Side-chain swaps in a minibinder against an LCCL domain-containing protein

The target was an LCCL domain-containing protein from Roseibacterium elongatum: MLAVAGLAAPALADWTASPQSMGLAGQVGQGFPYQCPPTGAVSQVIWGSGHYTSDSAICPAAVHAGRIDVAPGGVVSVVVTGPQTAYGGISRFGVTSNAYGAWDQSYGFR

The starting binder had 90 residues: NEEALEEVLKEDIVEIAEEALERGEARKIEIVVKIPEDGSKSKLVIEFPRGIEVTMHDLDESLARRLADFAERVFKERGVEVTVKIELVQ

Predicted complex (target, then binder):
């Protein structure tokens, strides 16, 4: 059950990873767990809400989606989805996402 | 386009409402539409108890108003006490 993207990667680098940077963005319906280490940084830009562009950093998006808190971190279940014609710009839980138009690869959380 | 954005944000509003109720955080909310006097983009703010808020930003005024109406219905249908206000901001 424990799958950690970038096994043995530095903890702080893990808060910058996206499905796109991990090469996992291409298969609609593919899911994977991702571990967000404690006390990460939410400074990476993300786009969307509910569904995020594939280059949006997973752990900041997970905080934005209300799935984890920055201090304890946690494991999230990422689901790769297909193209979207719009992404909302929303601020919540201390994270602000940008709006965007069309993007061909997305993800959300289970 | 604005129709696609509206549908995405409506889905977000429903999910936000359901999550807040599951966590016991939505007994009472305030929905604020902030409309800049200079004609720049509007915001929709949903204020929950204990200082939690969600802001949907960079909206056309008409979209912000429609989303506020939708949010009010979504939260009220789920038994939440809702106050709505419109703010003209500088």
């Amino acid at each position: 059950m424990l799958a950690v993207a970038g096994l043995a990667a530095p903890a702080l680098a893990d808060w910058t990873a996206s499905p796109q940077s991990m090469g996992l963005a291409g298969q609609v319906g593919q899911g994977f767990p991702y571990q967000c280490p404690p006390t990460g940084a939410v400074s990476q830009v993300i786009w969307g809400s509910g569904h995020y562009t594939s280059d949006s950093a997973i752990c900041p998006a997970a905080v934005h989606a209300g799935r984890i808190d920055v201090a304890p971190g946690g494991v999230v279940s990422v689901v790769v989805t297909g193209p979207q014609t719009a992404y909302g710009g929303i601020s919540r839980f201390g994270v602000t996402s940008n709006a965007y138009g069309a993007w061909d690869q997305s993800y959300g959380f289970r | 386009n604005e129709e696609a954005l509206e549908e995405v944000l409506k889905e977000d509003i429903v999910e936000i409402a359901e999550e807040a109720l599951e966590r016991g955080e939505a007994r009472k909310i305030e929905i604020v539409v902030k409309i800049p006097e200079d004609g720049s983009k509007s915001k929709l703010v949903i204020e929950f108890p204990r200082g939690i808020e969600v802001t949907m930003h960079d909206l056309d005024e008409s979209l912000a108003r429609r989303l506020a109406d939708f949010a009010e219905r979504v939260f009220k249908e789920r038994g939440v006490e809702v106050t709505v206000k419109i703010e003209l901001v500088q």

The site centred on the target strand from Gly89 to Arg92 and its neighbouring loops. The binder's third strand paired with it through Thr55 and His57, while Val54 and Met56 rested on target Arg92 and Ile90. The binder's first helix ran alongside, reaching target Ala86, Ser49, Ile90 and Arg92. All structures and binding changes were computed by modelling, and none was measured. Each candidate was built on the baseline, the best design up to that point, and compared with it.

The first candidate swapped binder Glu19 to Gln, at a helix position that formed a salt bridge with target Arg92. This produced tighter predicted binding and was kept. Gln19 hydrogen-bonded to Arg92 and to the target backbone at Ala65, and binder Arg23 gained a bond to the backbone at Gly66. An amide can both donate and accept hydrogen bonds, which may have let it link two parts of the site.

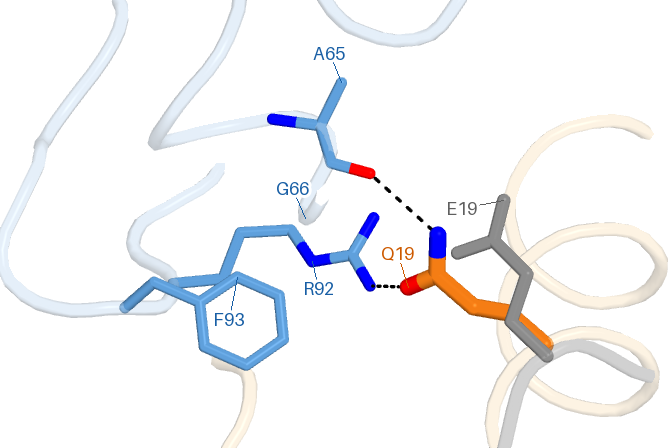
Glu19 to Gln near target Ala65, Gly66, Arg92 and Phe93, with the old side chain gray, the new one orange and target residues blue. In every panel, a dashed line is a polar contact in that particular model; the text goes by what most predictions agree on, which may be fewer bonds.

Gln19, bonded to target Ala65 and Arg92, was then changed to Phe. In a word, the predicted effect was neutral, and Gln stayed. The hydrogen bonds of Gln19 and Arg23 disappeared, but the ring lay against target Phe93 and binder Ala4 met Thr85. Nonpolar contact apparently offset the polar losses.

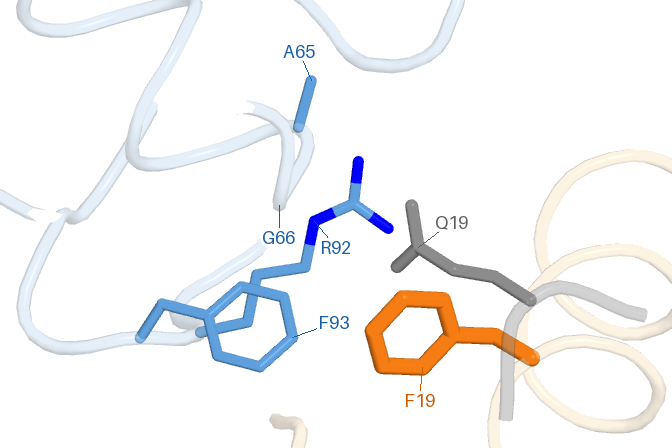
Gln19 to Phe near target Ala65, Gly66, Arg92 and Phe93.

Binder Thr55, whose backbone paired with target Ser91, was swapped to Tyr. This made modelled binding weaker. The pairing survived and the ring added contact with Ser91, so the contacts did not explain the decline.

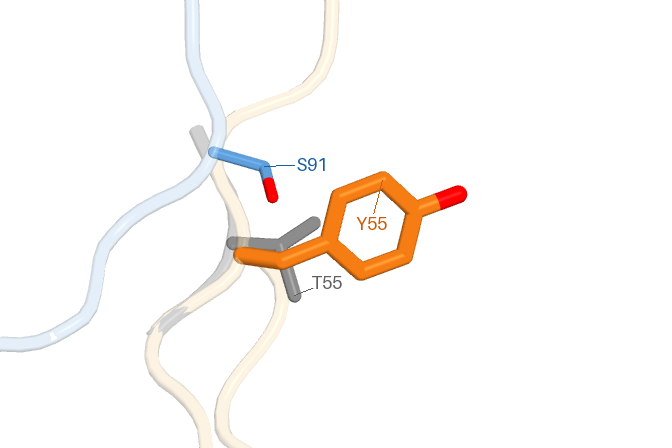
Thr55 to Tyr beside target Ser91.

Leu5 to Ala shortened a helix side chain that rested on target Ala86. In this binder, the swap reduced predicted binding. Alanine only grazed Ala86, suggesting that the leucine's nonpolar reach mattered.

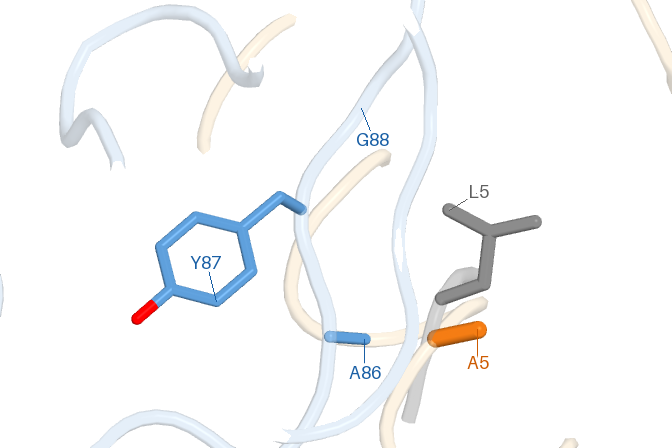
Leu5 to Ala near target Ala86, Tyr87 and Gly88.

Ala4 to Arg was combined with Leu9 to Lys. The alanine had skimmed target Thr85 and Ala86, and the leucine had lain against Ile90. For this variant, predicted affinity fell sharply. No reliable bound arrangement emerged. A charge beside nonpolar Ile90 was a plausible cause, though the swaps were not separated.

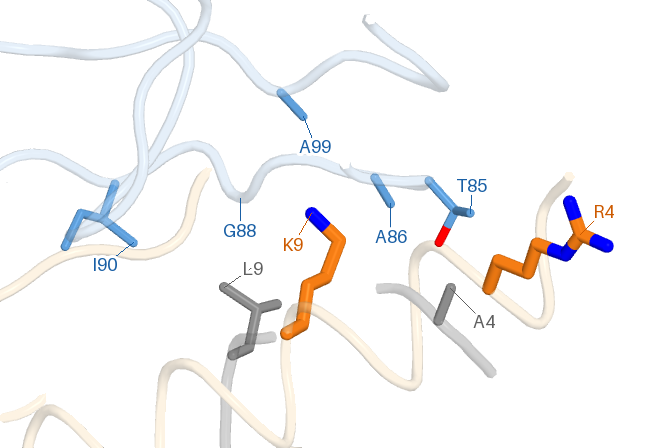
Ala4 to Arg and Leu9 to Lys near target Thr85, Ala86, Gly88 and Ile90.

Asp12 to Met came with Gln19 to Ala. Asp12 had hydrogen-bonded to target Ser49 and touched Ile90, while Gln19 had linked Ala65 and Arg92. The pair left the design a weaker predicted binder. Met12 still touched Ser49 and Ile90 but made no hydrogen bond, and Ala19 scarcely reached Arg92. Either loss could have been responsible.

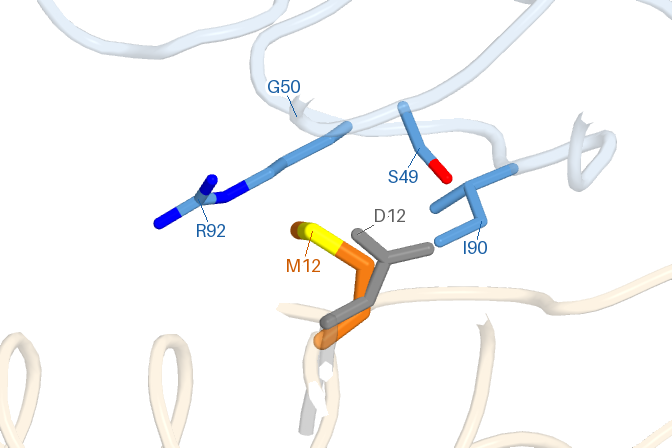
Asp12 to Met near target Ser49, Gly50, Ile90 and Arg92.

Binder Arg23, bonded to the target backbone at Gly66, was swapped to Lys. Compared with the baseline, this produced roughly equivalent predicted binding, and Arg was retained. Lysine only brushed Gly66 and Phe93, so the bond probably contributed little.

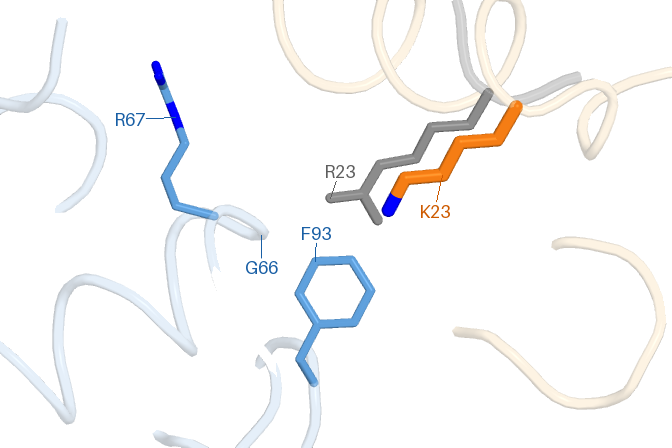
Arg23 to Lys near target Gly66, Arg67 and Phe93.

Ala4 to Leu enlarged a residue in slight contact with target Thr85 and Ala86. In a word, the prediction was worse. Leucine did settle against Thr85, and the contacts gave no clear reason for the drop.

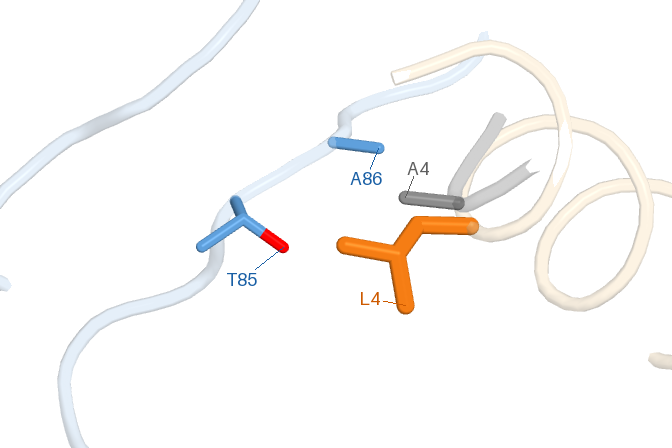
Ala4 to Leu near target Thr85 and Ala86.

Asp12 to His and Met56 to Trp altered two residues touching target Ile90, the first also bonded to Ser49. Together they made modelled binding much weaker. His12 hydrogen-bonded to Ser49 and Gly50, and Trp56 and binder Val54 met Ile90, but positions 9 and 12 lost touch with it. The rings may have crowded the helix away from Ile90.

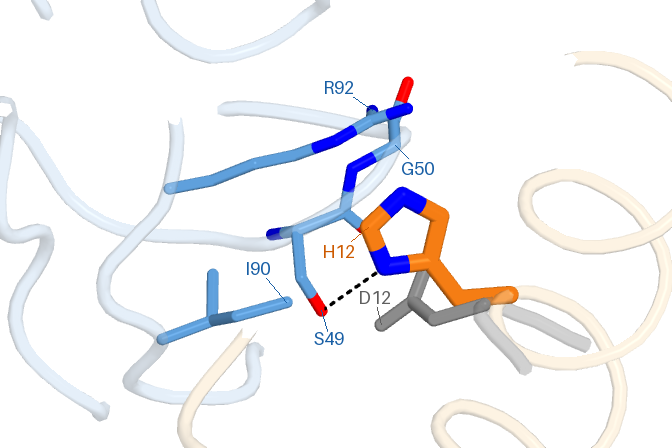
Asp12 to His near target Ser49, Gly50, Ile90 and Arg92.

The next candidate carried Leu5 to Phe, Val8 to Phe and Glu53 to Asp. Both helix residues had rested on target Ala86, and Glu53 had skirted Ser91 and Arg92. These swaps greatly reduced predicted binding. Phe5 covered Ala86 and Gly88, while Phe8 and Asp53 made little contact. Binder Arg23 and Ile52 reached target Phe93, but Leu9 left Ile90, hinting that bulk had shifted the helix.

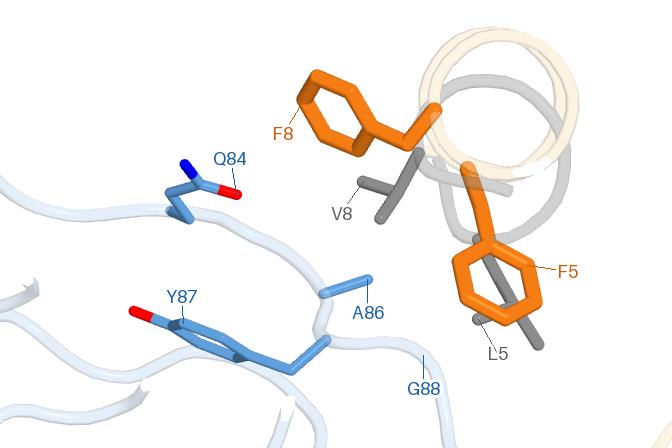
Val8 to Phe and Leu5 to Phe near target Gln84, Ala86, Tyr87 and Gly88.

Ala4 to Arg was tried with Thr55 to Ile and Asp60 to Pro. Ala4 had grazed target Thr85 and Ala86, Thr55 had paired with Ser91, and the loop residue Asp60 had no lasting contact. For this variant, predicted affinity rose, and all three swaps entered the baseline. Arg4 hydrogen-bonded to target Gln84 and lay on Ala86, and binder Glu15 gained a salt bridge with Arg67. Ile55 kept the strand pairing, and Pro60 stayed clear of the target. No single swap could be credited, but Lys9 now looked the likelier cause of the earlier decline with Arg4.

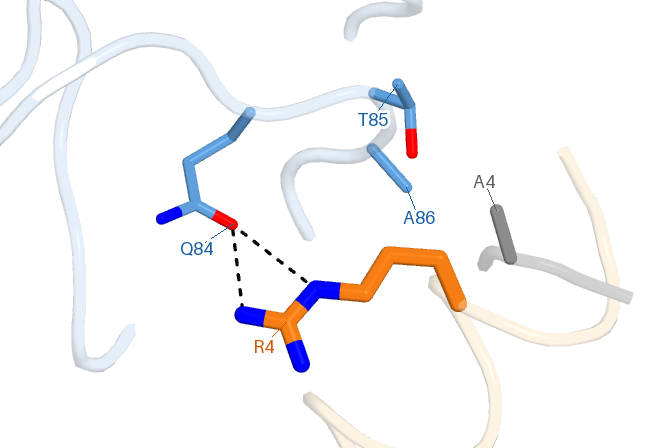
Ala4 to Arg near target Gln84, Thr85 and Ala86.

Arg4 to Gln, Asp12 to Arg and Glu53 to His followed. The first two residues had bonded to target Gln84 and Ser49, and the third had lightly touched Ser91 and Arg92. The combination left a far weaker predicted binder. The model could not place it with confidence. Reversing the charge at position 12, near target Arg92, was one possible reason.

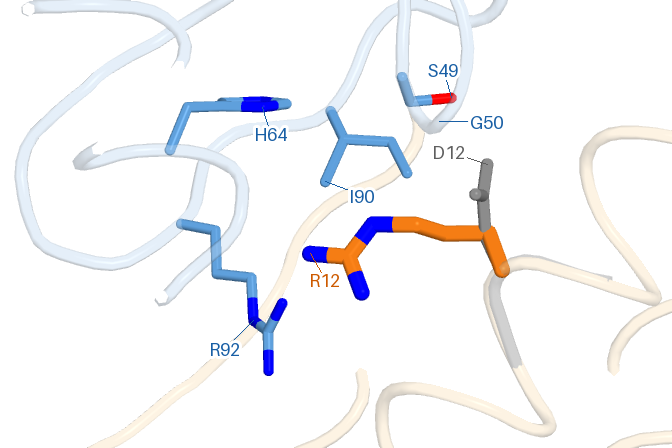
Asp12 to Arg, overlaid on the baseline pose, near target Ser49, Gly50, His64, Ile90 and Arg92.

Asn1 to Leu, at a chain end that brushed target Thr85 and Ala86, accompanied Asp12 to Tyr, at the residue bonded to Ser49. This produced much looser predicted binding than the baseline. Leu1 hardly touched Thr85. Tyr12 spread over Ser49, Gly50 and Ile90 and bonded to Arg92, and Ile55 gained contact with Ser91. However, the Ser49 bond, the Arg4 contacts and the Glu15 salt bridge were lost, perhaps because the ring displaced the helix.

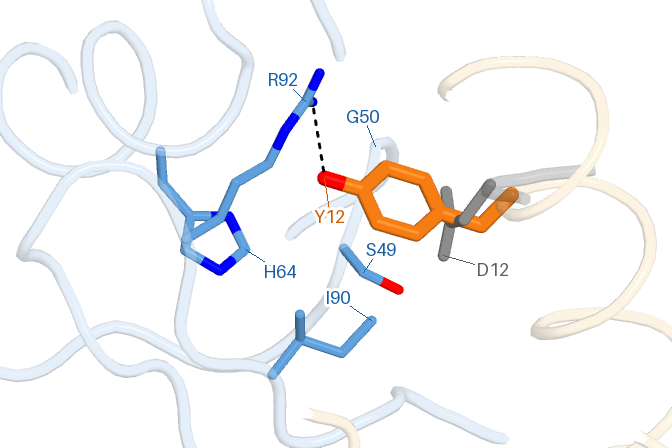
Asp12 to Tyr near target Ser49, Gly50, His64, Ile90 and Arg92.

Another candidate combined Val8 to Ile, Leu9 to Ala and Ile55 to Glu. Val8 had skimmed target Ser49, Ala86 and Gly88, Leu9 had met Ile90, and Ile55 had paired with Ser91. In a word, the computed outcome was worse. Ile8 stayed peripheral, Glu55 kept the pairing and Asn1 reached Thr85, but Ala9 lost the target and Leu5 left Ala86. Thinner nonpolar contact was a likely contributor.

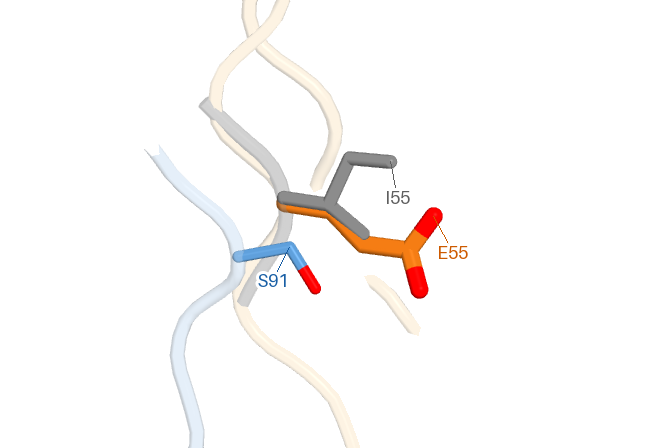
Ile55 to Glu beside target Ser91.

Leu9 to Ile and Glu15 to Ala changed the residues that met target Ile90 and Arg67, respectively. The pair made predicted binding much weaker. No dependable complex was obtained. Alanine could not form the salt bridge, and isoleucine, branched near the backbone, may have fitted poorly.

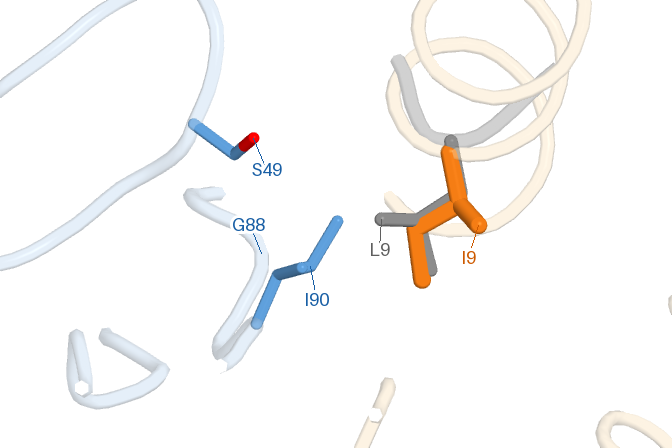
Leu9 to Ile near target Ser49, Gly88 and Ile90.

Val8 to Ile was paired with Leu9 to Met, altering a marginal contact near target Ala86 and a firmer one with Ile90. In this binder, the swaps boosted predicted binding, and both were kept. Met9 reached target Gly88 as well as Ile90, while Ile8 only brushed Ser49, His51, Gln84 and Ala86. Methionine's long, flexible chain probably suited this surface, although its effect was not isolated.

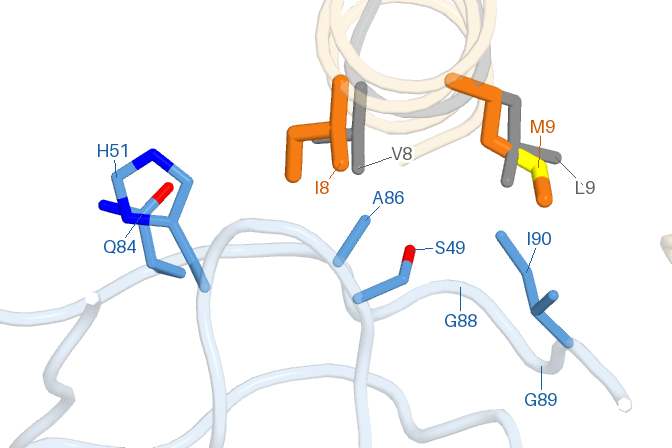
Leu9 to Met and Val8 to Ile near target Ser49, Ala86, Gly88 and Ile90.

Gln19 to Arg, Arg23 to Met and His57 to Tyr were made together. Gln19 had bonded to target Ala65 and Arg92, Arg23 to Gly66, and His57 to the backbone at Gly89, Ile90 and Ser97. For this variant, predicted affinity fell steeply. Arg19 moved to Gly66 and Phe93, and Met23 lost contact. Tyr57 touched more of the strand but kept only the Gly89 bond. Val54 gained contact with target Ile90 while Met9 and Asp12 lost theirs, again suggesting a shifted helix.

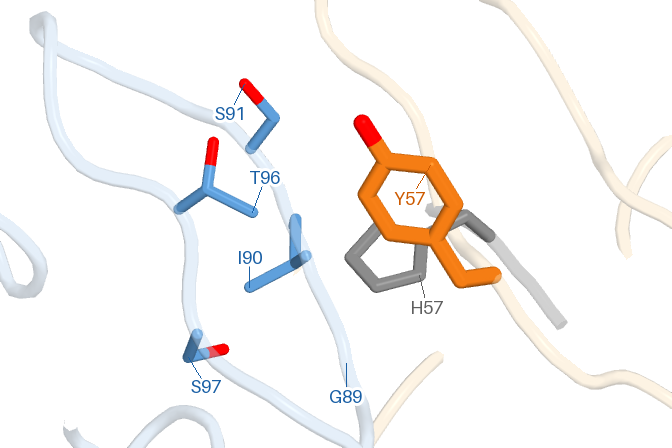
His57 to Tyr near target Gly89, Ile90, Ser91, Thr96 and Ser97.

Glu11 to Gln removed a charge from a helix residue with no persistent target contact. The swap left the design a weaker predicted binder. Glutamine made no lasting contact either, so the contacts offered no explanation.

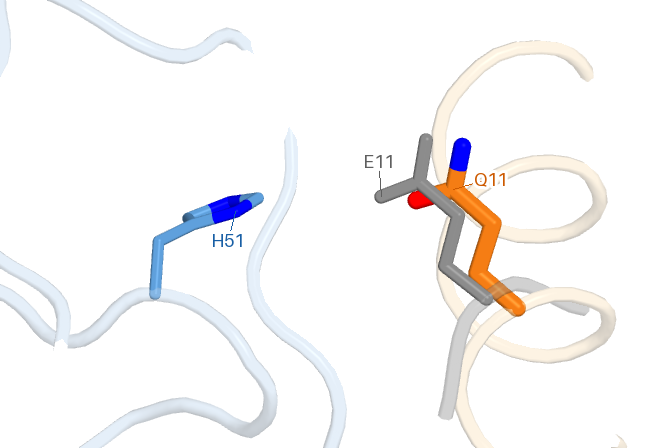
Glu11 to Gln near target His51.

The best design carried Arg4, Ile8, Met9, Gln19, Ile55 and Pro60. It had a confidently modelled interface and was predicted to bind far better than the start: NEERLEEIMKEDIVEIAEQALERGEARKIEIVVKIPEDGSKSKLVIEFPRGIEVIMHDLPESLARRLADFAERVFKERGVEVTVKIELVQ

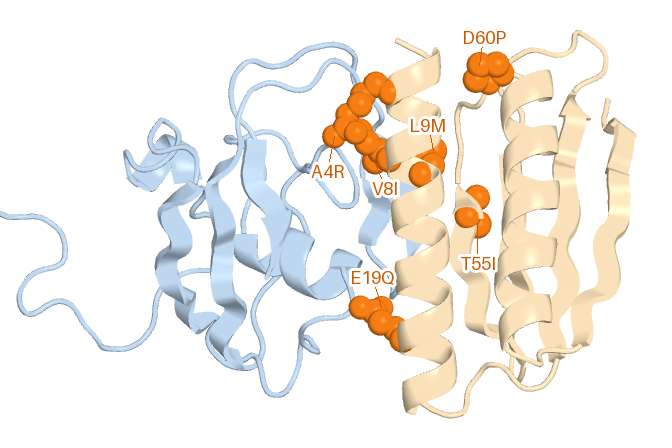
The final complex, with the target pale blue, the binder pale orange and side chains that differ from the start as orange spheres.

The predictions favored a binder that paired its backbone with target Gly89 and Ser91 through positions 57 and 55, and surrounded target Ile90 with Met9, Asp12, Met56 and His57. They favored nonpolar reach at positions 5 and 9, with leucine on target Ala86 and methionine on Gly88 and Ile90. The preferred polar partners were Arg4 for target Gln84, Asp12 for Ser49 and Glu15 for Arg67, though these were tested only in combined swaps. At position 19, uncharged Gln or Phe outperformed Glu, while position 23 accepted Arg or Lys.

The predictions disfavored Ala5, Leu4, Tyr55 and Gln11 individually. With less certainty, they argued against replacing Asp12, putting a charged or tiny residue at position 9, or adding large rings around target Ala86 and Ile90, where new contacts repeatedly came at the expense of the helix's existing ones.